The chemical problem at this site is to cover exposed hydrophobic side chains while satisfying the polar groups around them. Aromatic and branched residues project from the target's strands, next to backbone groups available for hydrogen bonding and a loop carrying serine and arginine. The target is a bacterial PemK/MazF family toxin from a type II toxin-antitoxin system, and the binder is a nanobody. All structures and binding effects described here are model predictions, not experimental findings.

Target sequence: MNKGEVWFVEFPLEEDESKSINRPVIVLDENILGVLSVKITKHKARKEDPYDIPIIYWEEASLRLASTARVSKVTLLTKDSFIFKIGNLHPDDLSRIEDMYRKFLKDNGAI

Starting nanobody: QVQLQESGGGLVQPGGSLRLSCAASGTLFSRNYLGWYRQAPGKERELVASITNRVNTNYAESVEGRFTISRDNVKNTLYLQMNSLKPEDTAMYYCRDFWEKSWGQGTQVTVSS

Structure prediction before any mutation:
């Protein structure tokens, strides 16, 4: 799996990580521990979460609907969670999401 | 409720071809991601091929170059063209709508001399 790929995955529920729903994610990195992934949702970017990024070129990425990347919901997923590749994120969308991910890490003291 | 019905399975000699069909009802077929799984006796179901709403396809390595997944959004039908069949392809084949998490009943494919 490569950075900028969009995949359909089994994504764990926040309330109960033993349960999951199928949803698209953006791959940011793959390492021995897992696949660093950003949650995609059909809901609009929330004013209360500064890390929500609207995906401008969602059709080109084979998403079903206008979608939002929830950078605050970045998750390390196992490879077994990955079902199949949907497409690739447009470079402009990837750039905005990567910039926001770096900001998220800085704001939360990880870098 | 989505209903999926597979057909087109059968007995075929090695090197032969079959075309599987999956008729769908009760779904927004054209918007959904679809796929074919197979299950051989004593093995777990495995994803064989998938297709997105934008007709992006993925294949298991074991079938790449031999199988072709396609969809007809007018007829609400998913297809799997299987060429150069091998005995290892013997399995029950299932179609799936990944958004509805729905399965068909399956169609048996047997490749034997």
């Amino acid at each position: 799996m490569n950075k900028g790929e969009v995949w359909f995955v089994e994504f764990p529920l926040e309330e109960d990580e033993s349960k999951s729903i199928n949803r698209p994610v953006i791959v940011l990195d793959e390492n021995i521990l897992g696949v660093l992934s950003v949650k995609i949702t059909k809901h609009k970017a929330r004013k209360e979460d500064p890390y929500d990024i609207p995906i401008i070129y969602w059709e080109e990425a084979s998403l079903r609907l206008a979608s939002t990347a929830r950078v605050s919901k970045v998750t390390l997923l196992t490879k077994d969670s990955f079902i199949f590749k949907i497409g690739n994120l447009h470079p402009d969308d990837l750039s905005r999401i990567e910039d926001m991910y770096r900001k998220f890490l800085k704001d939360n003291g990880a870098i | 409720q989505v209903q999926l019905q597979e057909s087109g399975g059968g007995l075929v000699q090695p090197g032969g071809s079959l075309r599987l069909s999956c008729a769908a009802s009760g779904t927004l077929f054209s918007r959904n991601y679809l796929g074919w799984y197979r299950q051989a006796p004593g093995k777990e179901r495995e994803l064989v091929a998938s297709i997105t709403n934008r007709v992006n396809t993925n294949y298991a390595e074991s079938v790449e170059g031999r199988f072709t997944i396609s969809r007809d959004n007018v007829k609400n039908t998913l297809y799997l063209q299987m060429n150069s069949l091998k005995p290892e392809d013997t399995a029950m084949y299932y179609c799936r709508d990944f958004w509805e998490k729905s399965w068909g009943q399956g169609t048996q494919v047997t490749v034997s001399s």

Numbering is sequential along each chain, with no antibody scheme applied. In the starting model, the nanobody meets the target's Phe8, Ile83, Phe84 and Ile86, the adjacent Asn22 and Lys85, and the loop residues Ser62 and Arg64. All three CDRs take part, along with framework Leu47. Each step makes one mutation in the nanobody and is compared with the parent sequence, the best design up to that point.

The first step, Arg31Asp in CDR1, is predicted to be deleterious. Arg31 only grazes the target's Arg64 and Leu65, and with aspartate the model no longer places the nanobody reliably. An acid near Arg64 might look attractive, but the slight original contacts do not explain the result. The starting design remains the parent sequence.

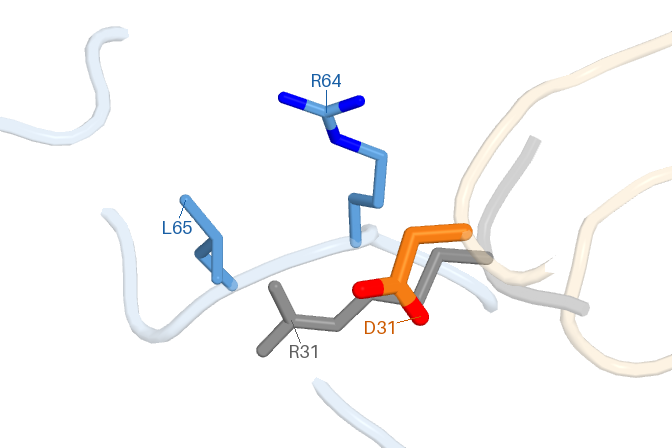
Arg31Asp beside target Arg64 and Leu65, with the old side chain in gray, the new one in orange and target residues in blue. Here and below, any dashes link polar atoms that lie close in one sampled model; some don't hold up in repeat predictions, and the text doesn't count them.

With Phe98Gly in CDR3, predicted affinity falls. The Phe98 ring rests against the target's Phe8, Ile83 and Phe84, while its backbone donates or accepts a hydrogen bond with Asn22. The variant has no dependable pose, probably because glycine leaves that hydrophobic surface uncovered.

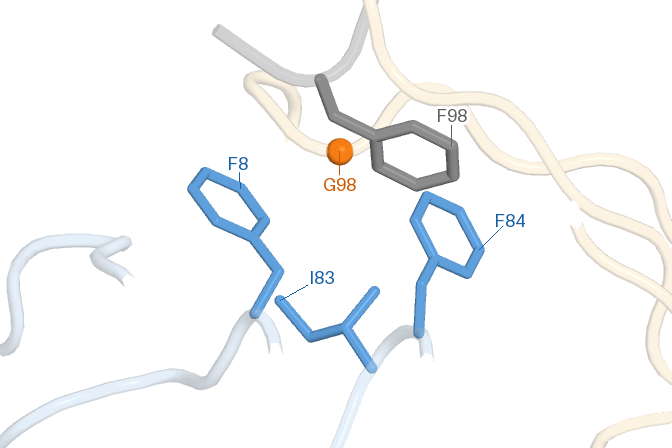
Phe98Gly with target Phe8, Ile83 and Phe84.

Asn53Asp in CDR2 gives a poorer predicted binder. Asn53 lies at the edge of the interface, brushing the target's Ser62, Leu63 and Arg64. Aspartate keeps its shape but exchanges a hydrogen-bond donor for a negative charge, and the binding mode becomes uncertain. Such light contacts offer no clear reason.

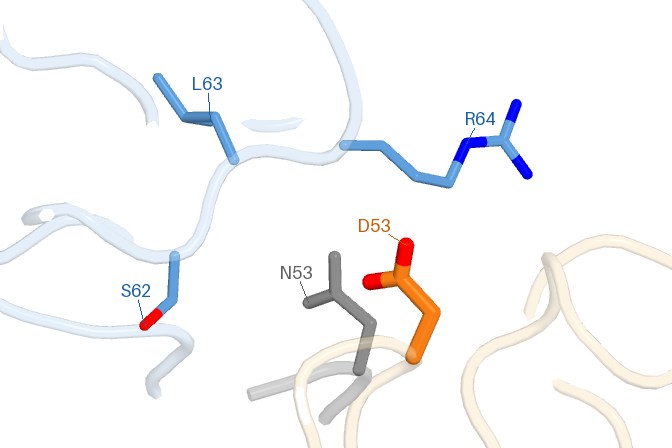
Asn53Asp next to target Ser62, Leu63 and Arg64.

Phe98Lys is predicted to be deleterious, and it yields no well-defined complex. Lysine has a hydrocarbon stem, but it is flexible and ends in a charge that is costly to bury. It is presumably a poor substitute for a flat ring against the target's Phe8, Ile83 and Phe84.

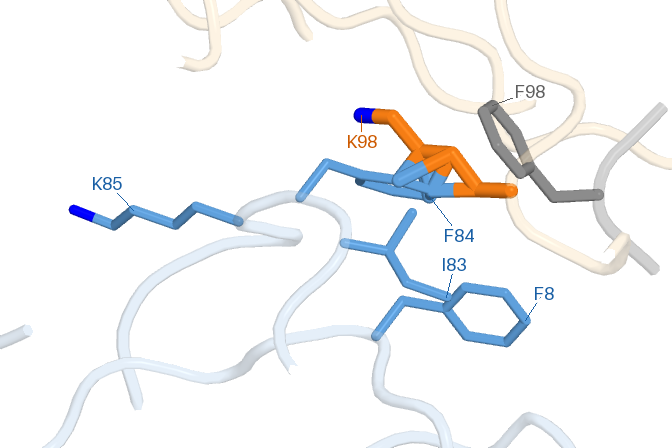
Phe98Lys with target Phe8, Ile83, Phe84 and Lys85.

Predicted affinity also falls with Phe98Ser, for which the model settles on no pose. Serine is small and polar, with little surface to offer the same target residues. Together, the glycine, lysine and serine variants suggest that this position needs hydrophobic bulk. Phe98 stays.

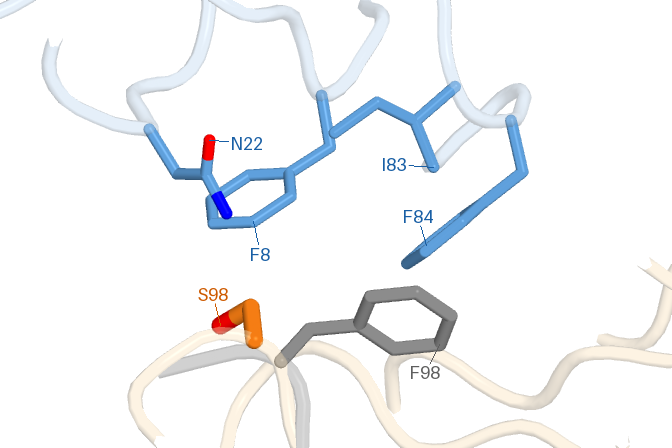
Phe98Ser laid onto the parent's pose, with target Phe8, Asn22, Ile83 and Phe84.

Tyr33Phe in CDR1 is a poorer predicted binder. Tyr33 lies against the target's Phe8, Arg64, Phe84 and Ile86 and forms a hydrogen bond to the backbone of Ser62. Phenylalanine removes only the hydroxyl, yet the placement becomes unreliable. This suggests that the hydrogen bond helps fix the ring among its neighbours.

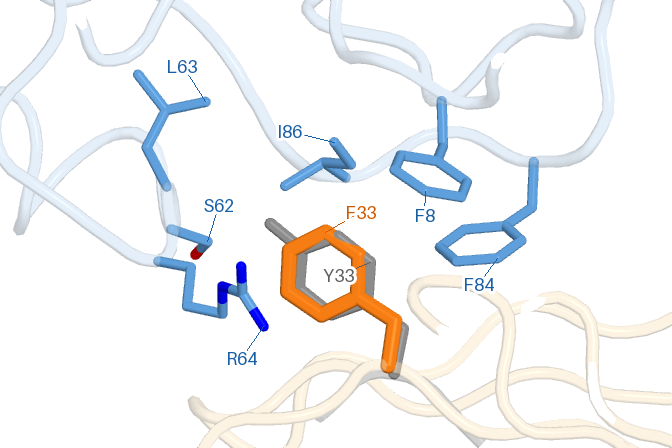
Tyr33Phe among target Phe8, Ser62, Leu63, Arg64, Phe84 and Ile86.

The next step, Thr52Tyr in CDR2, is predicted to be deleterious. Thr52 sits against the target's Ile86, whereas the tyrosine variant has no convincing fit. A large ring may be hard to accommodate in a space suited to a small, partly polar residue.

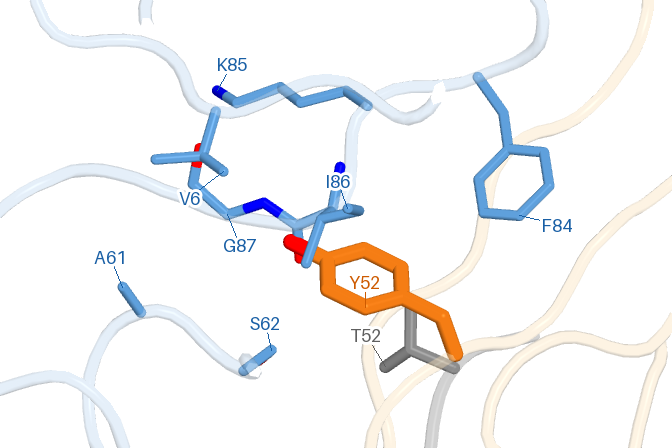
Thr52Tyr laid onto the parent's pose, with nearby target residues including Ser62, Phe84 and Ile86.

For Tyr33Arg, predicted affinity falls and the pose is again unresolved. Arginine can donate hydrogen bonds, but it gives up the aromatic ring that meets the target's Phe8, Phe84 and Ile86. It would also bring a positive charge close to the target's Arg64, a likely further cost.

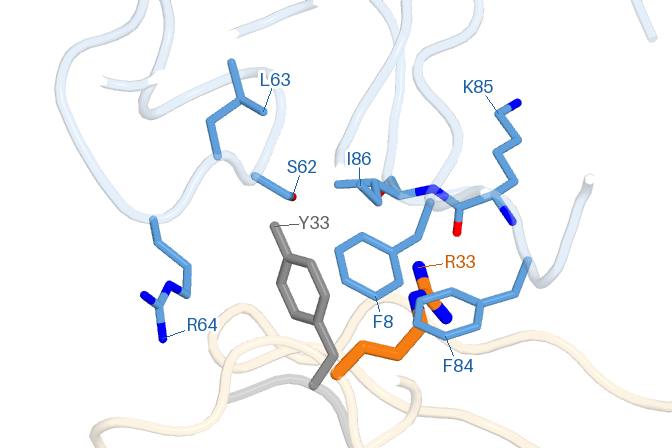
Tyr33Arg laid onto the parent's pose, with target residues including Phe8, Ser62, Arg64, Phe84 and Ile86.

Tyr33Ser makes a poorer predicted binder, with no stable placement on the target. Serine retains a hydroxyl, but it is probably too short to reach the target's Ser62 backbone or to replace the ring's packing. The variants at this position imply that ring and hydroxyl are needed together, and Tyr33 is retained.

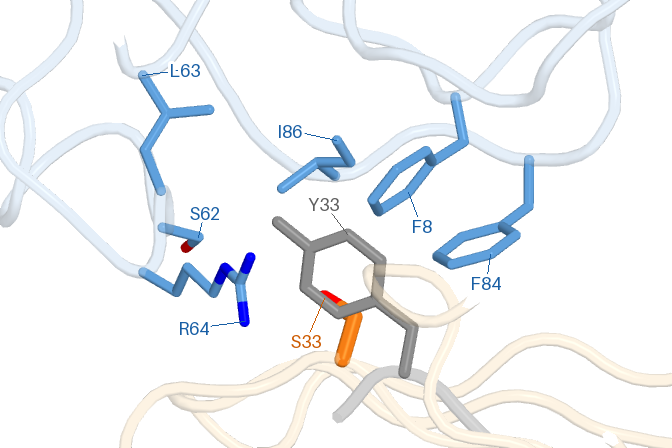
Tyr33Ser among target Phe8, Ser62, Leu63, Arg64, Phe84 and Ile86.

Thr52Val is predicted to be deleterious. Valine has nearly the shape of threonine and might seem a natural partner for the target's Ile86, yet the model cannot position this variant with confidence. Packing alone does not account for that. Taken with the tyrosine result, it hints that both small size and a hydroxyl matter, although no hydrogen bond from Thr52 to the target is seen.

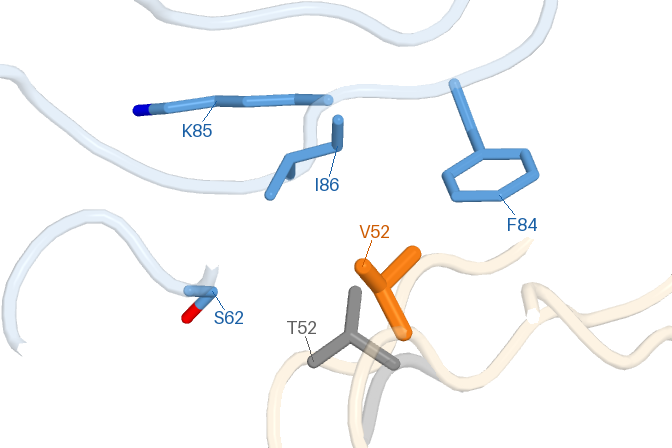
Thr52Val laid onto the parent's pose, with target Ser62, Phe84, Lys85 and Ile86.

Lys101Gly in CDR3 is predicted to be neutral. Lys101 skims the target's Ser20, Ile21 and Asn22, and glycine makes no lasting contact. The lysine side chain evidently contributes little here, but removing it brings no clear gain, so the parent sequence is unchanged.

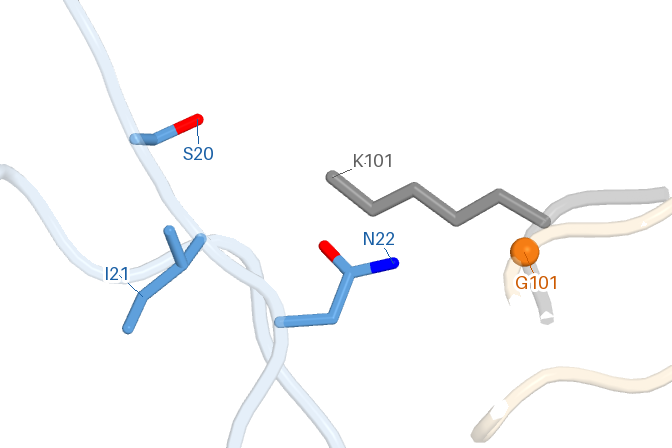
Lys101Gly near target Ser20, Ile21 and Asn22.

With Asn53Pro, predicted affinity falls. The light touch of Asn53 on the target's Ser62, Leu63 and Arg64 gives way to an uncertain pose. Since aspartate also fares poorly, the asparagine may help shape CDR2 in a way neither replacement can, though the contacts do not establish this.

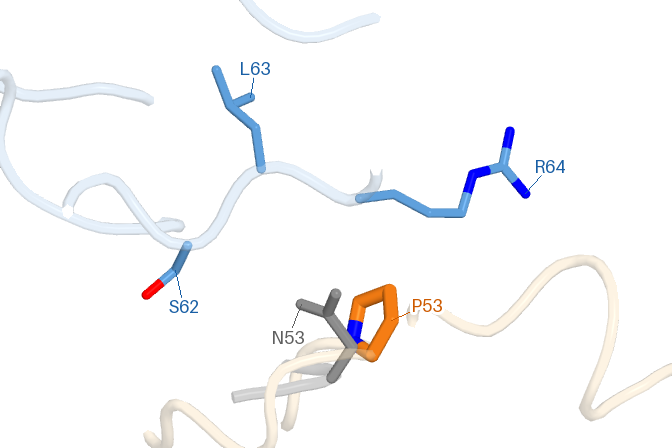
Asn53Pro next to target Ser62, Leu63 and Arg64.

Asn56Ile, also in CDR2, is a poorer predicted binder. Asn56 links the target's loop and strand through hydrogen bonds to Ser62 and the backbone of Ile86. An isoleucine side chain can form neither bond, which probably explains why no reliable complex emerges despite the hydrophobic surface nearby.

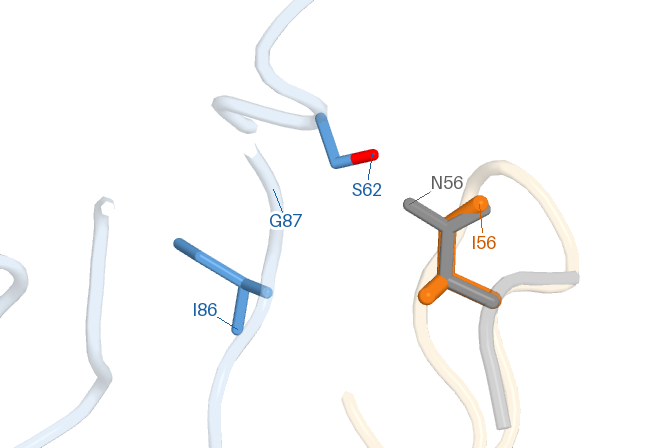
Asn56Ile with target Ser62, Ile86 and Gly87.

Leu34Phe in CDR1 is predicted to be beneficial. Neither leucine nor phenylalanine makes steady contact with the target, and the differences appear elsewhere. The nanobody's Arg31 now packs against the target's Arg64 and its Trp99 reaches Pro24, while Tyr33 loses its packing on Arg64. The effect is likely indirect, with the larger side chain adjusting how the neighbouring loops sit. This variant becomes the parent sequence.

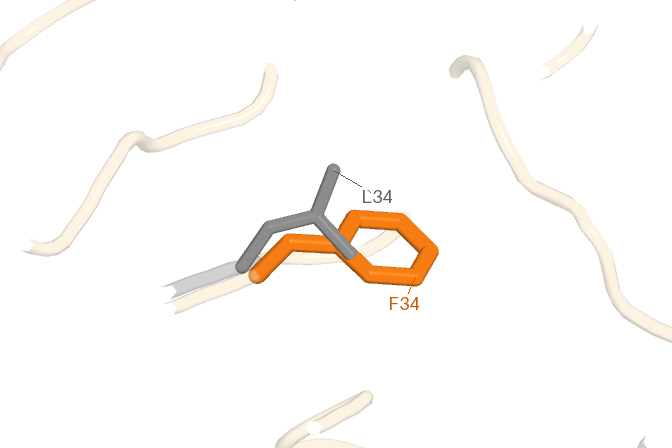
Leu34Phe, with no target residue close enough to be drawn.

On that background, predicted affinity rises with Lys101Asp. In the current parent, Lys101 forms a hydrogen bond to the backbone of the target's Ser20 and lies against Asn22, whereas aspartate only brushes Asn22. The contacts therefore do not explain the gain. Because glycine was neutral in the earlier parent, adding negative charge may matter more than removing lysine. Asp101 is carried forward with Phe34.

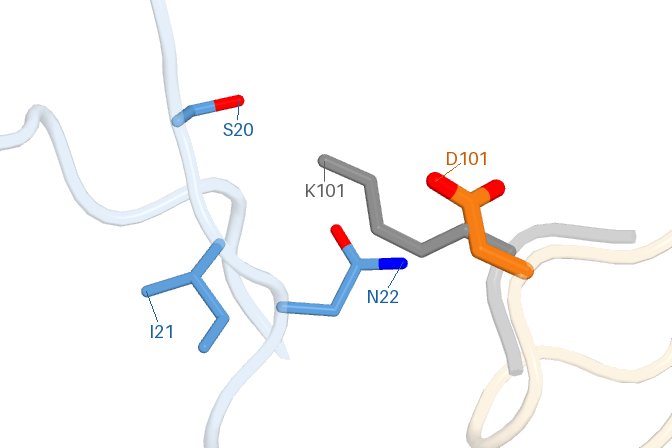
Lys101Asp near target Ser20, Ile21 and Asn22.

Trp99Asn in CDR3 gives a better predicted binder. Trp99 rests on the target's Phe8, Pro24 and Arg64. Asparagine keeps only the Arg64 contact, and the nanobody's Tyr33 regains its own packing on that arginine. One interpretation is that the bulky indole crowds this corner and a smaller polar residue lets Tyr33 settle. Asn99 joins the parent sequence.

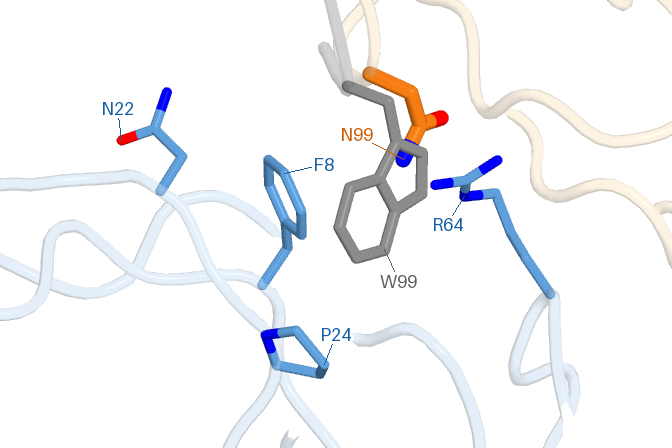
Trp99Asn with target Phe8, Asn22, Pro24 and Arg64.

Asp101Glu is predicted to be neutral. Asp101 has no persistent target contact in this parent, and the longer glutamate just reaches the target's Asn22. The tie fits a preference for negative charge with little dependence on side-chain length. Asp101 is kept.

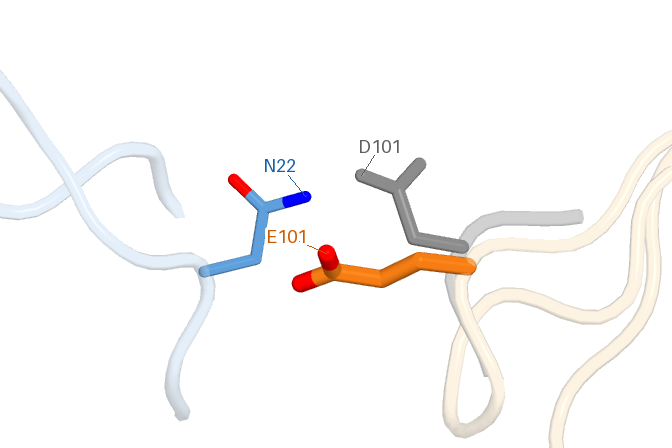
Asp101Glu beside target Asn22.

The best design combines Leu34Phe, Lys101Asp and Trp99Asn. It is a far better predicted binder than the starting nanobody, and its interface is modelled with confidence.

Final nanobody: QVQLQESGGGLVQPGGSLRLSCAASGTLFSRNYFGWYRQAPGKERELVASITNRVNTNYAESVEGRFTISRDNVKNTLYLQMNSLKPEDTAMYYCRDFNEDSWGQGTQVTVSS

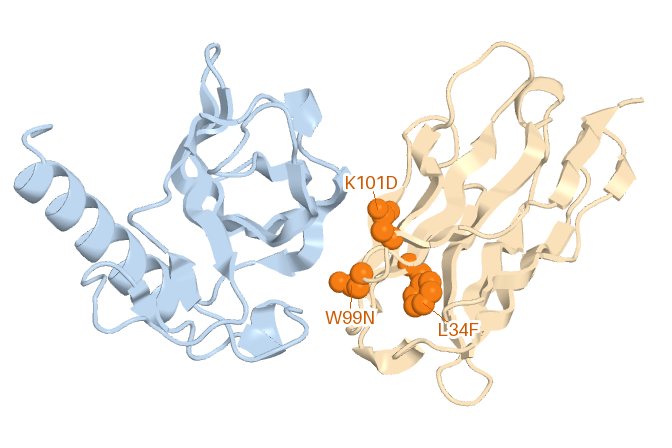
The final complex, with the target in pale blue, the nanobody in pale orange and the side chains that differ from the start as orange spheres.

For this target, the predictions favor aromatic side chains on the hydrophobic patch and well-placed hydrogen bonds at its border. The nanobody's Phe98 covers the target's Phe8, Ile83 and Phe84. Tyr33 adds a second ring, with a hydroxyl for the Ser62 backbone, while Asn56 bridges Ser62 and the Ile86 backbone and Thr52 fits against Ile86. Supporting contacts, not varied here, pair the nanobody's Asn32 with the target's Arg64, Leu47 with Ile83, Ser50 with Phe84, Arg54 with Ser62, and Asn58 with the Lys85 backbone.

Around this core, the predictions favor phenylalanine at nanobody position 34, asparagine over tryptophan at 99, and an acidic residue at 101. They argue against small or charged replacements for the rings at 33 and 98, against removing the polar groups at 33, 52 and 56, and against extra bulk at 52. Arg31 and Asn53 are also best retained, since the replacements tried are predicted to be deleterious even though these residues make little contact with the target.